# Shaping a nanobody against a Diabrotica fatty acid-binding protein

A methionine, flexible and hydrophobic, sits in a short loop between two strands of our target, the liver-like fatty acid-binding protein from Diabrotica. Two isoleucines precede it, and a glycine and a lysine follow.

Target sequence: MIPSGSYTVSDKGTFQDYLKAIGYSGDVVIFTLDVIHDGDRFTINEKHGDRVKSTTFTVGEEFDEIIMGKPVPSMASIDNDTLTIKNGDTTKTFTVTPTGLEILYKTQNASGTLIFKKD

Starting nanobody (VHH): QVQLQESGGGLVQAGGSLRLSCAASGNTSRIYFMGWYRQAPGKEREFVAGINVFVGTLYADSVKGRFTISRDNAKNTVYLQMNSLKPEDTAVYYCAVEVASETPGGSDKGYWGQGTQVTVSS

A model of the two together, with the target as the first chain:
């Protein structure tokens, strides 16, 4: 299970290449991820300065995540220490690491990783 | 609540330029995405360009190199500079924003403007 806490980007890994492959330009900012959960109910906050993206869900229950201004039907699942969120044709997979966590972003034609250190 | 007001649409000859504006008002401090979609008659609404504060700027392939999106954070306003306009760019252009929930454990919300018409004559 992913520990609740604050995680900060420590290595952009291959995430910049992934964003370029799906059409983004510009640099990924260093941001903080708050993971908060009680049982199967999660809140994940992505924070940079005073800007926050907040997503709340219960594992196994469909929810909407707002992506590019649109609600996207989404589902979360847990297998051992791995949390996977499916947003349409895209997945985000959170894996615990010795120093924090890693997120694997994956679409049909591209993938990339972003690496966080636990604060 | 966030309210969106688009402006800057109109009629222009092919090869011309227009600049769209979208001003956000209300609870704007938690906006992390601002962008533009468009809808031509008989077609689905399609993404044009957007700015996400975490990951950067995204353009649809059909407008890349011709359109430029920018944002004035102090005014909570996003602009779309449209150059080298083609008849295929004719559509209603909608502003879109994503706003983080103010309540812990709450869900983010998306908001749309009412749209502004862009017509490009050949």
């Amino acid at each position: 299970m992913i520990p609740s806490g604050s995680y900060t980007v420590s290595d952009k890994g291959t995430f910049q290449d992934y964003l370029k492959a799906i059409g983004y330009s510009g640099d990924v900012v260093i941001f903080t991820l708050d993971v908060i959960h009680d049982g199967d109910r999660f809140t994940i906050n992505e924070k940079h300065g005073d800007r926050v993206k907040s997503t709340t869900f219960t594992v196994g229950e469909e929810f909407d995540e707002i992506i590019m201004g649109k609600p996207v039907p989404s589902m979360a699942s847990i297998d051992n220490d791995t949390l996977t969120i499916k947003n349409g044709d895209t997945t985000k997979t959170f894996t615990v690491t010795p120093t924090g966590l890693e997120i694997l972003y994956k679409t049909q034609n591209a993938s990339g990783t972003l690496i966080f250190k636990k604060d | 609540q966030v309210q969106l007001q688009e402006s800057g649409g109109g009629l222009v000859q092919a090869g011309g330029s227009l600049r769209l504006s979208c001003a956000a008002s209300g609870n704007t401090s938690r906006i992390y995405f601002m962008g533009w979609y468009r809808q031509a008659p008989g077609k689905e609404r399609e993404f044009v360009a957007g700015i996400n504060v975490f990951v950067g700027t995204l353009y649809a392939d059909s407008v890349k190199g011709r359109f430029t999106i920018s944002r004035d954070n102090a005014k909570n306003t996003v602009y779309l500079q449209m150059n080298s306009l083609k008849p295929e760019d004719t559509a209603v252009y909608y502003c879109a924003v994503e706003v983080a929930s103010e309540t812990p454990g709450g869900s983010d919300k998306g908001y749309w403007g009412q749209g502004t018409q862009v017509t490009v004559s050949s």

Every structure and effect described here comes from comparing computed models of the complex, and none is measured. Each variant is built on the best design so far, the incumbent, and judged against it. Residues are numbered sequentially along each chain, without an antibody numbering scheme.

## 1. T57M

Binder Thr57 lies in CDR2, the second of the three binding loops. The starting design cannot be placed reliably on the target, so its contacts are unknown. Methionine is predicted to make little difference. The longer, less polar side chain leaves the placement unresolved and is not kept.

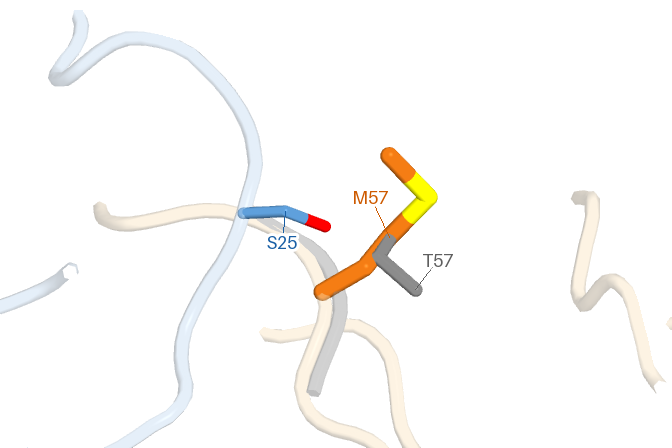
T57M near target Ser25, with the old side chain in gray, the new one in orange and target residues in blue. Throughout, dashed lines are the polar contacts of just the one model drawn; the discussion ignores those that don't recur across predictions.

## 2. F54L

Binder Phe54, also in CDR2 and without assignable partners, becomes leucine. By the model, this variant is less likely to bind. The aromatic ring may be useful, but with neither complex well defined, contacts cannot explain the result. Phenylalanine stays.

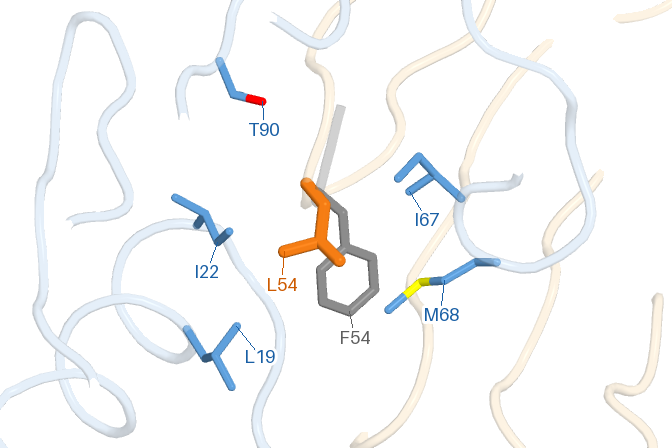
F54L, with the old binder laid onto the new pose, among target Leu19, Ile22, Ile67 and Met68.

## 3. F33L

The same exchange is made at binder Phe33 in CDR1, whose partners are likewise unknown. The mutation is predicted to be harmful and is dropped. The placement remains uncertain, so a need for a large, flat side chain here is only a tentative inference.

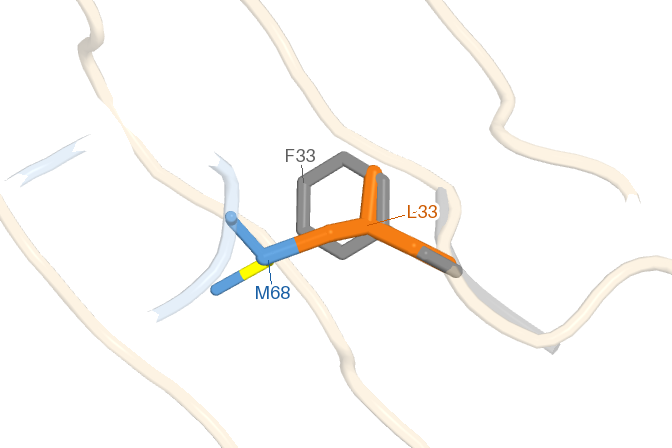
F33L beside target Met68, with the old binder laid onto the new pose.

## 4. S107N

Binder Ser107 in CDR3, with no established contacts, trades its hydroxyl for an amide. The variant is about as likely to bind as the incumbent, by the model. Asn107 forms a hydrogen bond to the backbone of target Thr56, but this brings no clear advantage, and serine remains.

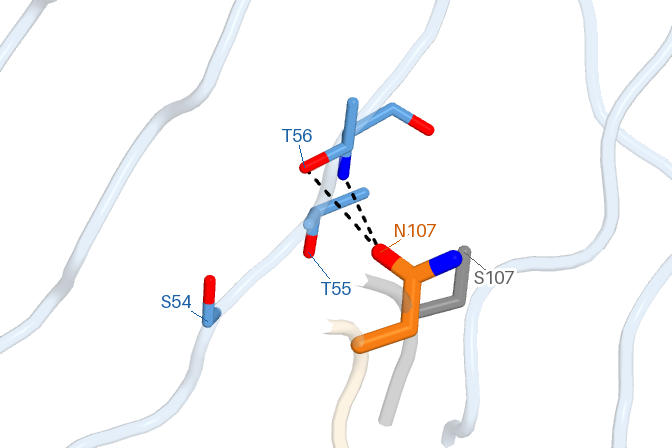
S107N alongside target Ser54, Thr55 and Thr56.

## 5. D108L

Leucine replaces binder Asp108, an acidic CDR3 residue whose contacts are unresolved. The prediction is that this is harmful. No dependable pose emerges to explain why, though the position may prefer a polar group. The starting design is still the incumbent.

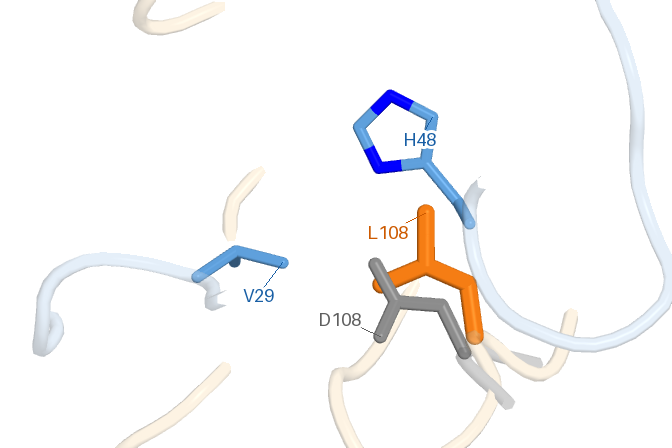
D108L near target Val29 and His48, with the old binder superimposed on the new pose.

## 6. V55F

Binder Val55 in CDR2, again without known partners, grows into phenylalanine. The model finds this variant more likely to bind. The complex now has a defined arrangement, with Phe55 resting against target Phe15 and Leu19, both helical, and the loop residues Tyr24 and Phe31. A large ring probably anchors the binder in this hydrophobic cluster where valine is too short. V55F is carried forward.

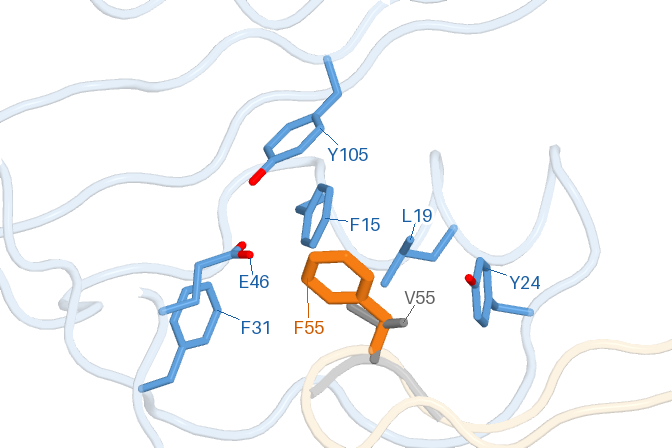
V55F among target Phe15, Leu19, Tyr24 and Phe31.

## 7. F33W

Binder Phe33, now seen lying against target Met68, becomes tryptophan. This is predicted to be helpful, and the variant becomes the incumbent.

Trp33 keeps the same partner, and its broader ring plausibly covers the methionine better. Elsewhere, binder Phe54 gains contact with target Val29, while binder Asn76 loses its hydrogen bond to target Arg51 and binder Asp108 leaves target Ile66. The benefit may therefore not be purely local.

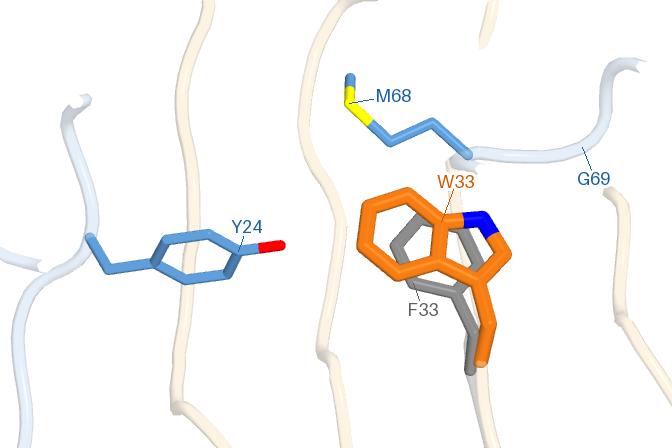
F33W with target Tyr24, Met68 and Gly69.

## 8. T57M

Methionine again replaces binder Thr57, which now holds target Ser25 through both a backbone-to-backbone hydrogen bond and a side-chain one. The mutation is predicted to be harmless, without being helpful. Met57 retains only the backbone bond, and binder Phe54 picks up target Val52. The threonine hydroxyl thus seems dispensable, but the incumbent is unchanged.

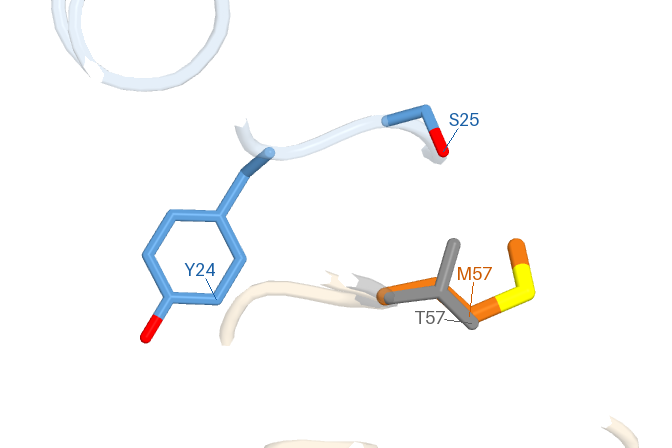
T57M next to target Tyr24 and Ser25.

## 9. F55L

Binder Phe55, nestled among target Phe15, Leu19, Tyr24, Val28 and Phe31, shrinks to leucine. Binding becomes less likely, by the model. Leucine reaches the first three but loses Val28 and Phe31, and a new contact between binder Phe54 and target Val52 does not compensate. Filling this cluster apparently takes size or aromatic shape as well as hydrophobicity, so Phe55 stays.

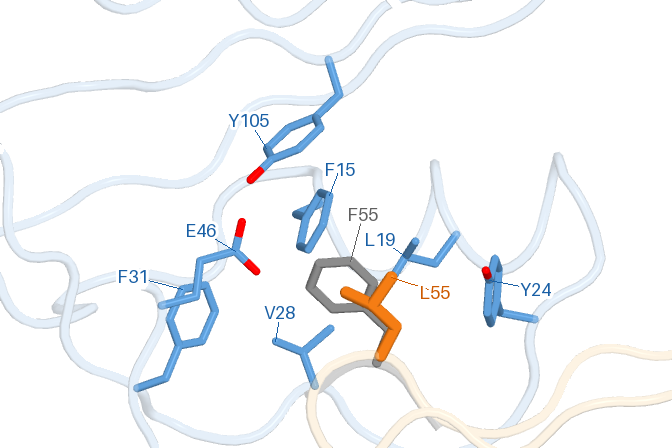
F55L among target Phe15, Leu19, Tyr24, Val28 and Phe31.

## 10. Y32S+T57M

Binder Tyr32 in CDR1, which leans on target Val52 and Lys53, becomes serine, while binder Thr57, bonded to target Ser25, becomes methionine. Together they make the design far more likely to bind, by the model, and both are carried forward.

Ser32 still touches target Lys53, and Met57 keeps the backbone bond. In the binder's CDR3, Glu98 gains a salt bridge to target Lys53, Asp108 settles against that lysine, and Ser107 bonds to the backbone of target Thr56. Binder Ile31 loses its backbone bond to target Arg51, and Glu98 its packing against target Met68.

Since T57M alone changes little on the same incumbent, Y32S is the likely driver. Removing the bulky ring may let CDR3 approach the target strand.

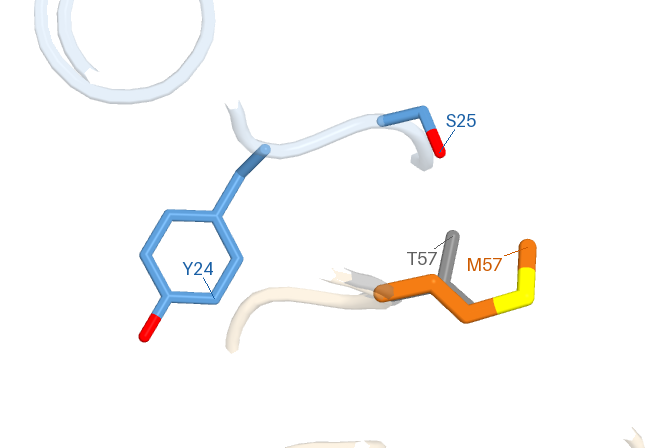
The T57M mutation of this pair, with target Tyr24 and Ser25.

## 11. G56S

Binder Gly56 in CDR2 only grazes target Tyr24 and Ser25. Serine in its place is predicted to be very harmful.

Ser56 bonds to the backbone of target Asp27, and the binder shifts. New contacts appear, including binder Phe47 with target Tyr24 and binder Tyr59 with target Ser25. However, binder Phe54 loses both its backbone bond and its packing with target Val29, and binder Ser32 leaves target Lys53. Glycine, which is retained, probably allows a loop shape or close fit that serine cannot.

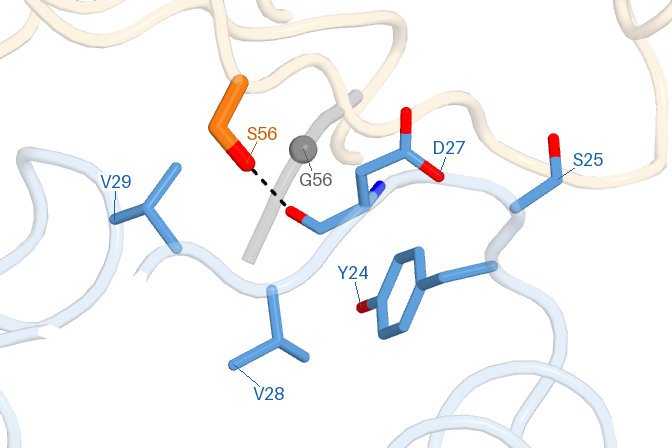
G56S near target Tyr24, Ser25, Asp27, Val28 and Val29.

## 12. N52H+V97T

Binder Asn52 in CDR2 brushes target Tyr24, and binder Val97 in CDR3 brushes target Gly69. With histidine and threonine in their places, the model rates binding as less likely, and neither is kept.

Both new residues remain marginal contacts, with His52 also nearing target Lys53. Binder Asp108 gains a salt bridge to that lysine, while binder Glu98 loses packing against target Gly69. These small changes give no clear explanation, and neither mutation can be blamed alone.

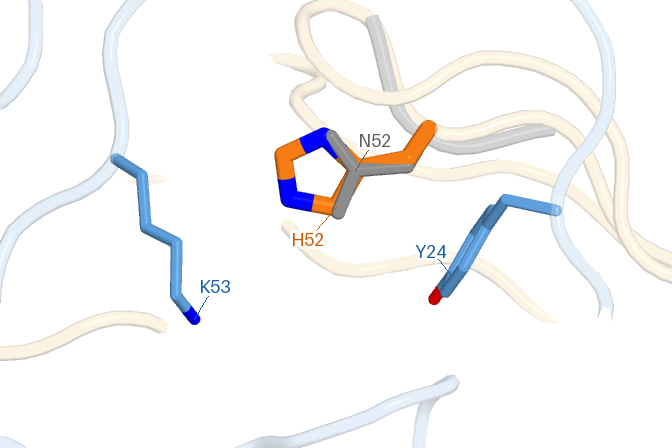
The N52H mutation of this pair, with target Tyr24 and Lys53.

## 13. E98L

Leucine replaces binder Glu98 in CDR3. The glutamate pairs with target Lys53, lies against Ile66, Ile67 and Gly69, and hydrogen-bonds to the backbone of Met68 and Gly69. The predicted harm is large, and the binder can no longer be placed reliably. Leucine's side chain offers neither charge nor hydrogen-bond acceptors, so it presumably lets go of the methionine loop. Glu98 stays.

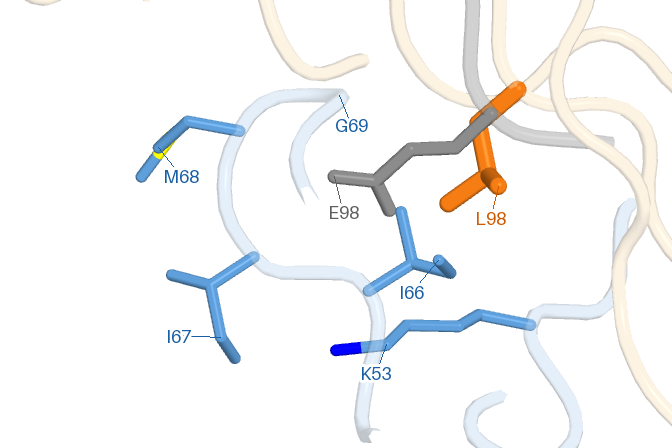
E98L with target Lys53 and the stretch from Ile66 to Gly69.

## 14. I31P

Binder Ile31 in CDR1, in only light contact with target Arg51, becomes proline. By the model, the variant is more likely to bind, and it takes over as incumbent.

The backbone of Pro31 accepts a hydrogen bond from target Arg51. Neighboring binder Arg30 now lies against target Asp50 and Arg51 and forms a salt bridge with the aspartate. Proline may stiffen CDR1 in a suitable shape. This apparently outweighs the loss of three contacts: binder Ser32 with target Lys53, binder Ala100 with target Val52, and the salt bridge of binder Glu98.

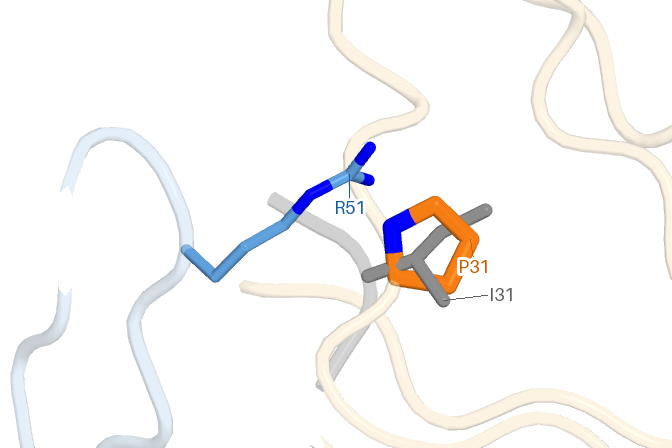
I31P beside target Arg51.

## 15. R30Y

Tyrosine replaces binder Arg30, the CDR1 residue that has just engaged target Asp50 and Arg51. The model makes this variant far less likely to bind. The binder adopts a different pose, with Tyr30 against target His48. Losing the charge pair with the aspartate probably removes a restraint on orientation, and arginine is kept.

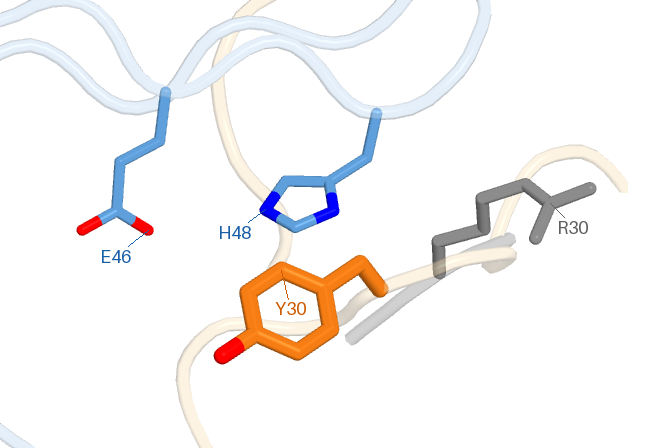
R30Y near target Glu46 and His48, with the old binder laid onto the new pose.

## 16. W33I

Binder Trp33, which covers target Met68 and Gly69, becomes isoleucine. This is predicted to be severely harmful and is dropped. No reliable pose survives. With leucine worse than phenylalanine here, and tryptophan better, the target loop appears to favor a broad aromatic face.

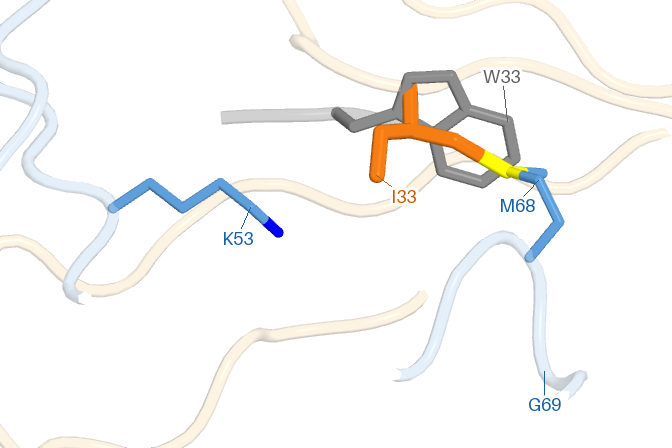
W33I with target Lys53, Met68 and Gly69.

## 17. M57T

Binder Met57, joined backbone to backbone with target Ser25, reverts to threonine. The modelled likelihood of binding is essentially unchanged. The backbone bond persists, suggesting that the choice between these side chains matters little and supporting Y32S as the source of the gain in variant 10. The incumbent keeps Met57.

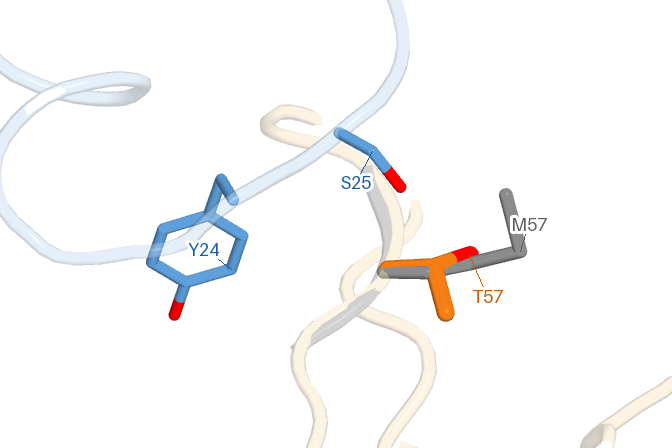
M57T next to target Tyr24 and Ser25.

## What this target wants from a binder

The best design overall is variant 14, carrying I31P+Y32S+F33W+V55F+T57M. By the model, it has a well-defined interface and is far more likely to bind than the start.

Final sequence: QVQLQESGGGLVQAGGSLRLSCAASGNTSRPSWMGWYRQAPGKEREFVAGINVFFGMLYADSVKGRFTISRDNAKNTVYLQMNSLKPEDTAVYYCAVEVASETPGGSDKGYWGQGTQVTVSS

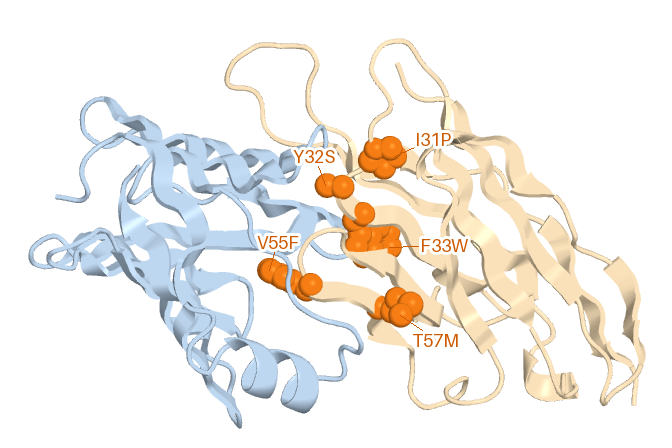
The whole final complex, with the target in pale blue, the binder in pale orange and the side chains that differ from the start as orange spheres.

The predictions favor aromatic anchors at three binder positions. Phe55 fills the target's cluster of Phe15, Leu19, Tyr24 and Phe31. Phe54 pairs its backbone with target Val29 and lies against target Phe31 and Glu46 through His48. Trp33 covers target Met68, which binder Phe47 and Leu58 also touch.

Around these anchors, they favor well-placed polar groups. Binder Glu98 bonds to the backbone of target Met68 and Gly69, and binder Arg30 pairs with target Asp50. Binder Ser107 and Asp108 hydrogen-bond along the target strand at Thr56 and Ser54. Loop shape also appears to count, with the binder favoring proline at 31, a small residue at 32 and glycine at 56. Position 57 works through its backbone and accepts threonine or methionine.

The predictions argue against swapping the binder's aromatic anchors for aliphatic residues, replacing its charged residues at 30, 98 or 108 with largely hydrophobic ones, or adding a side chain at 56.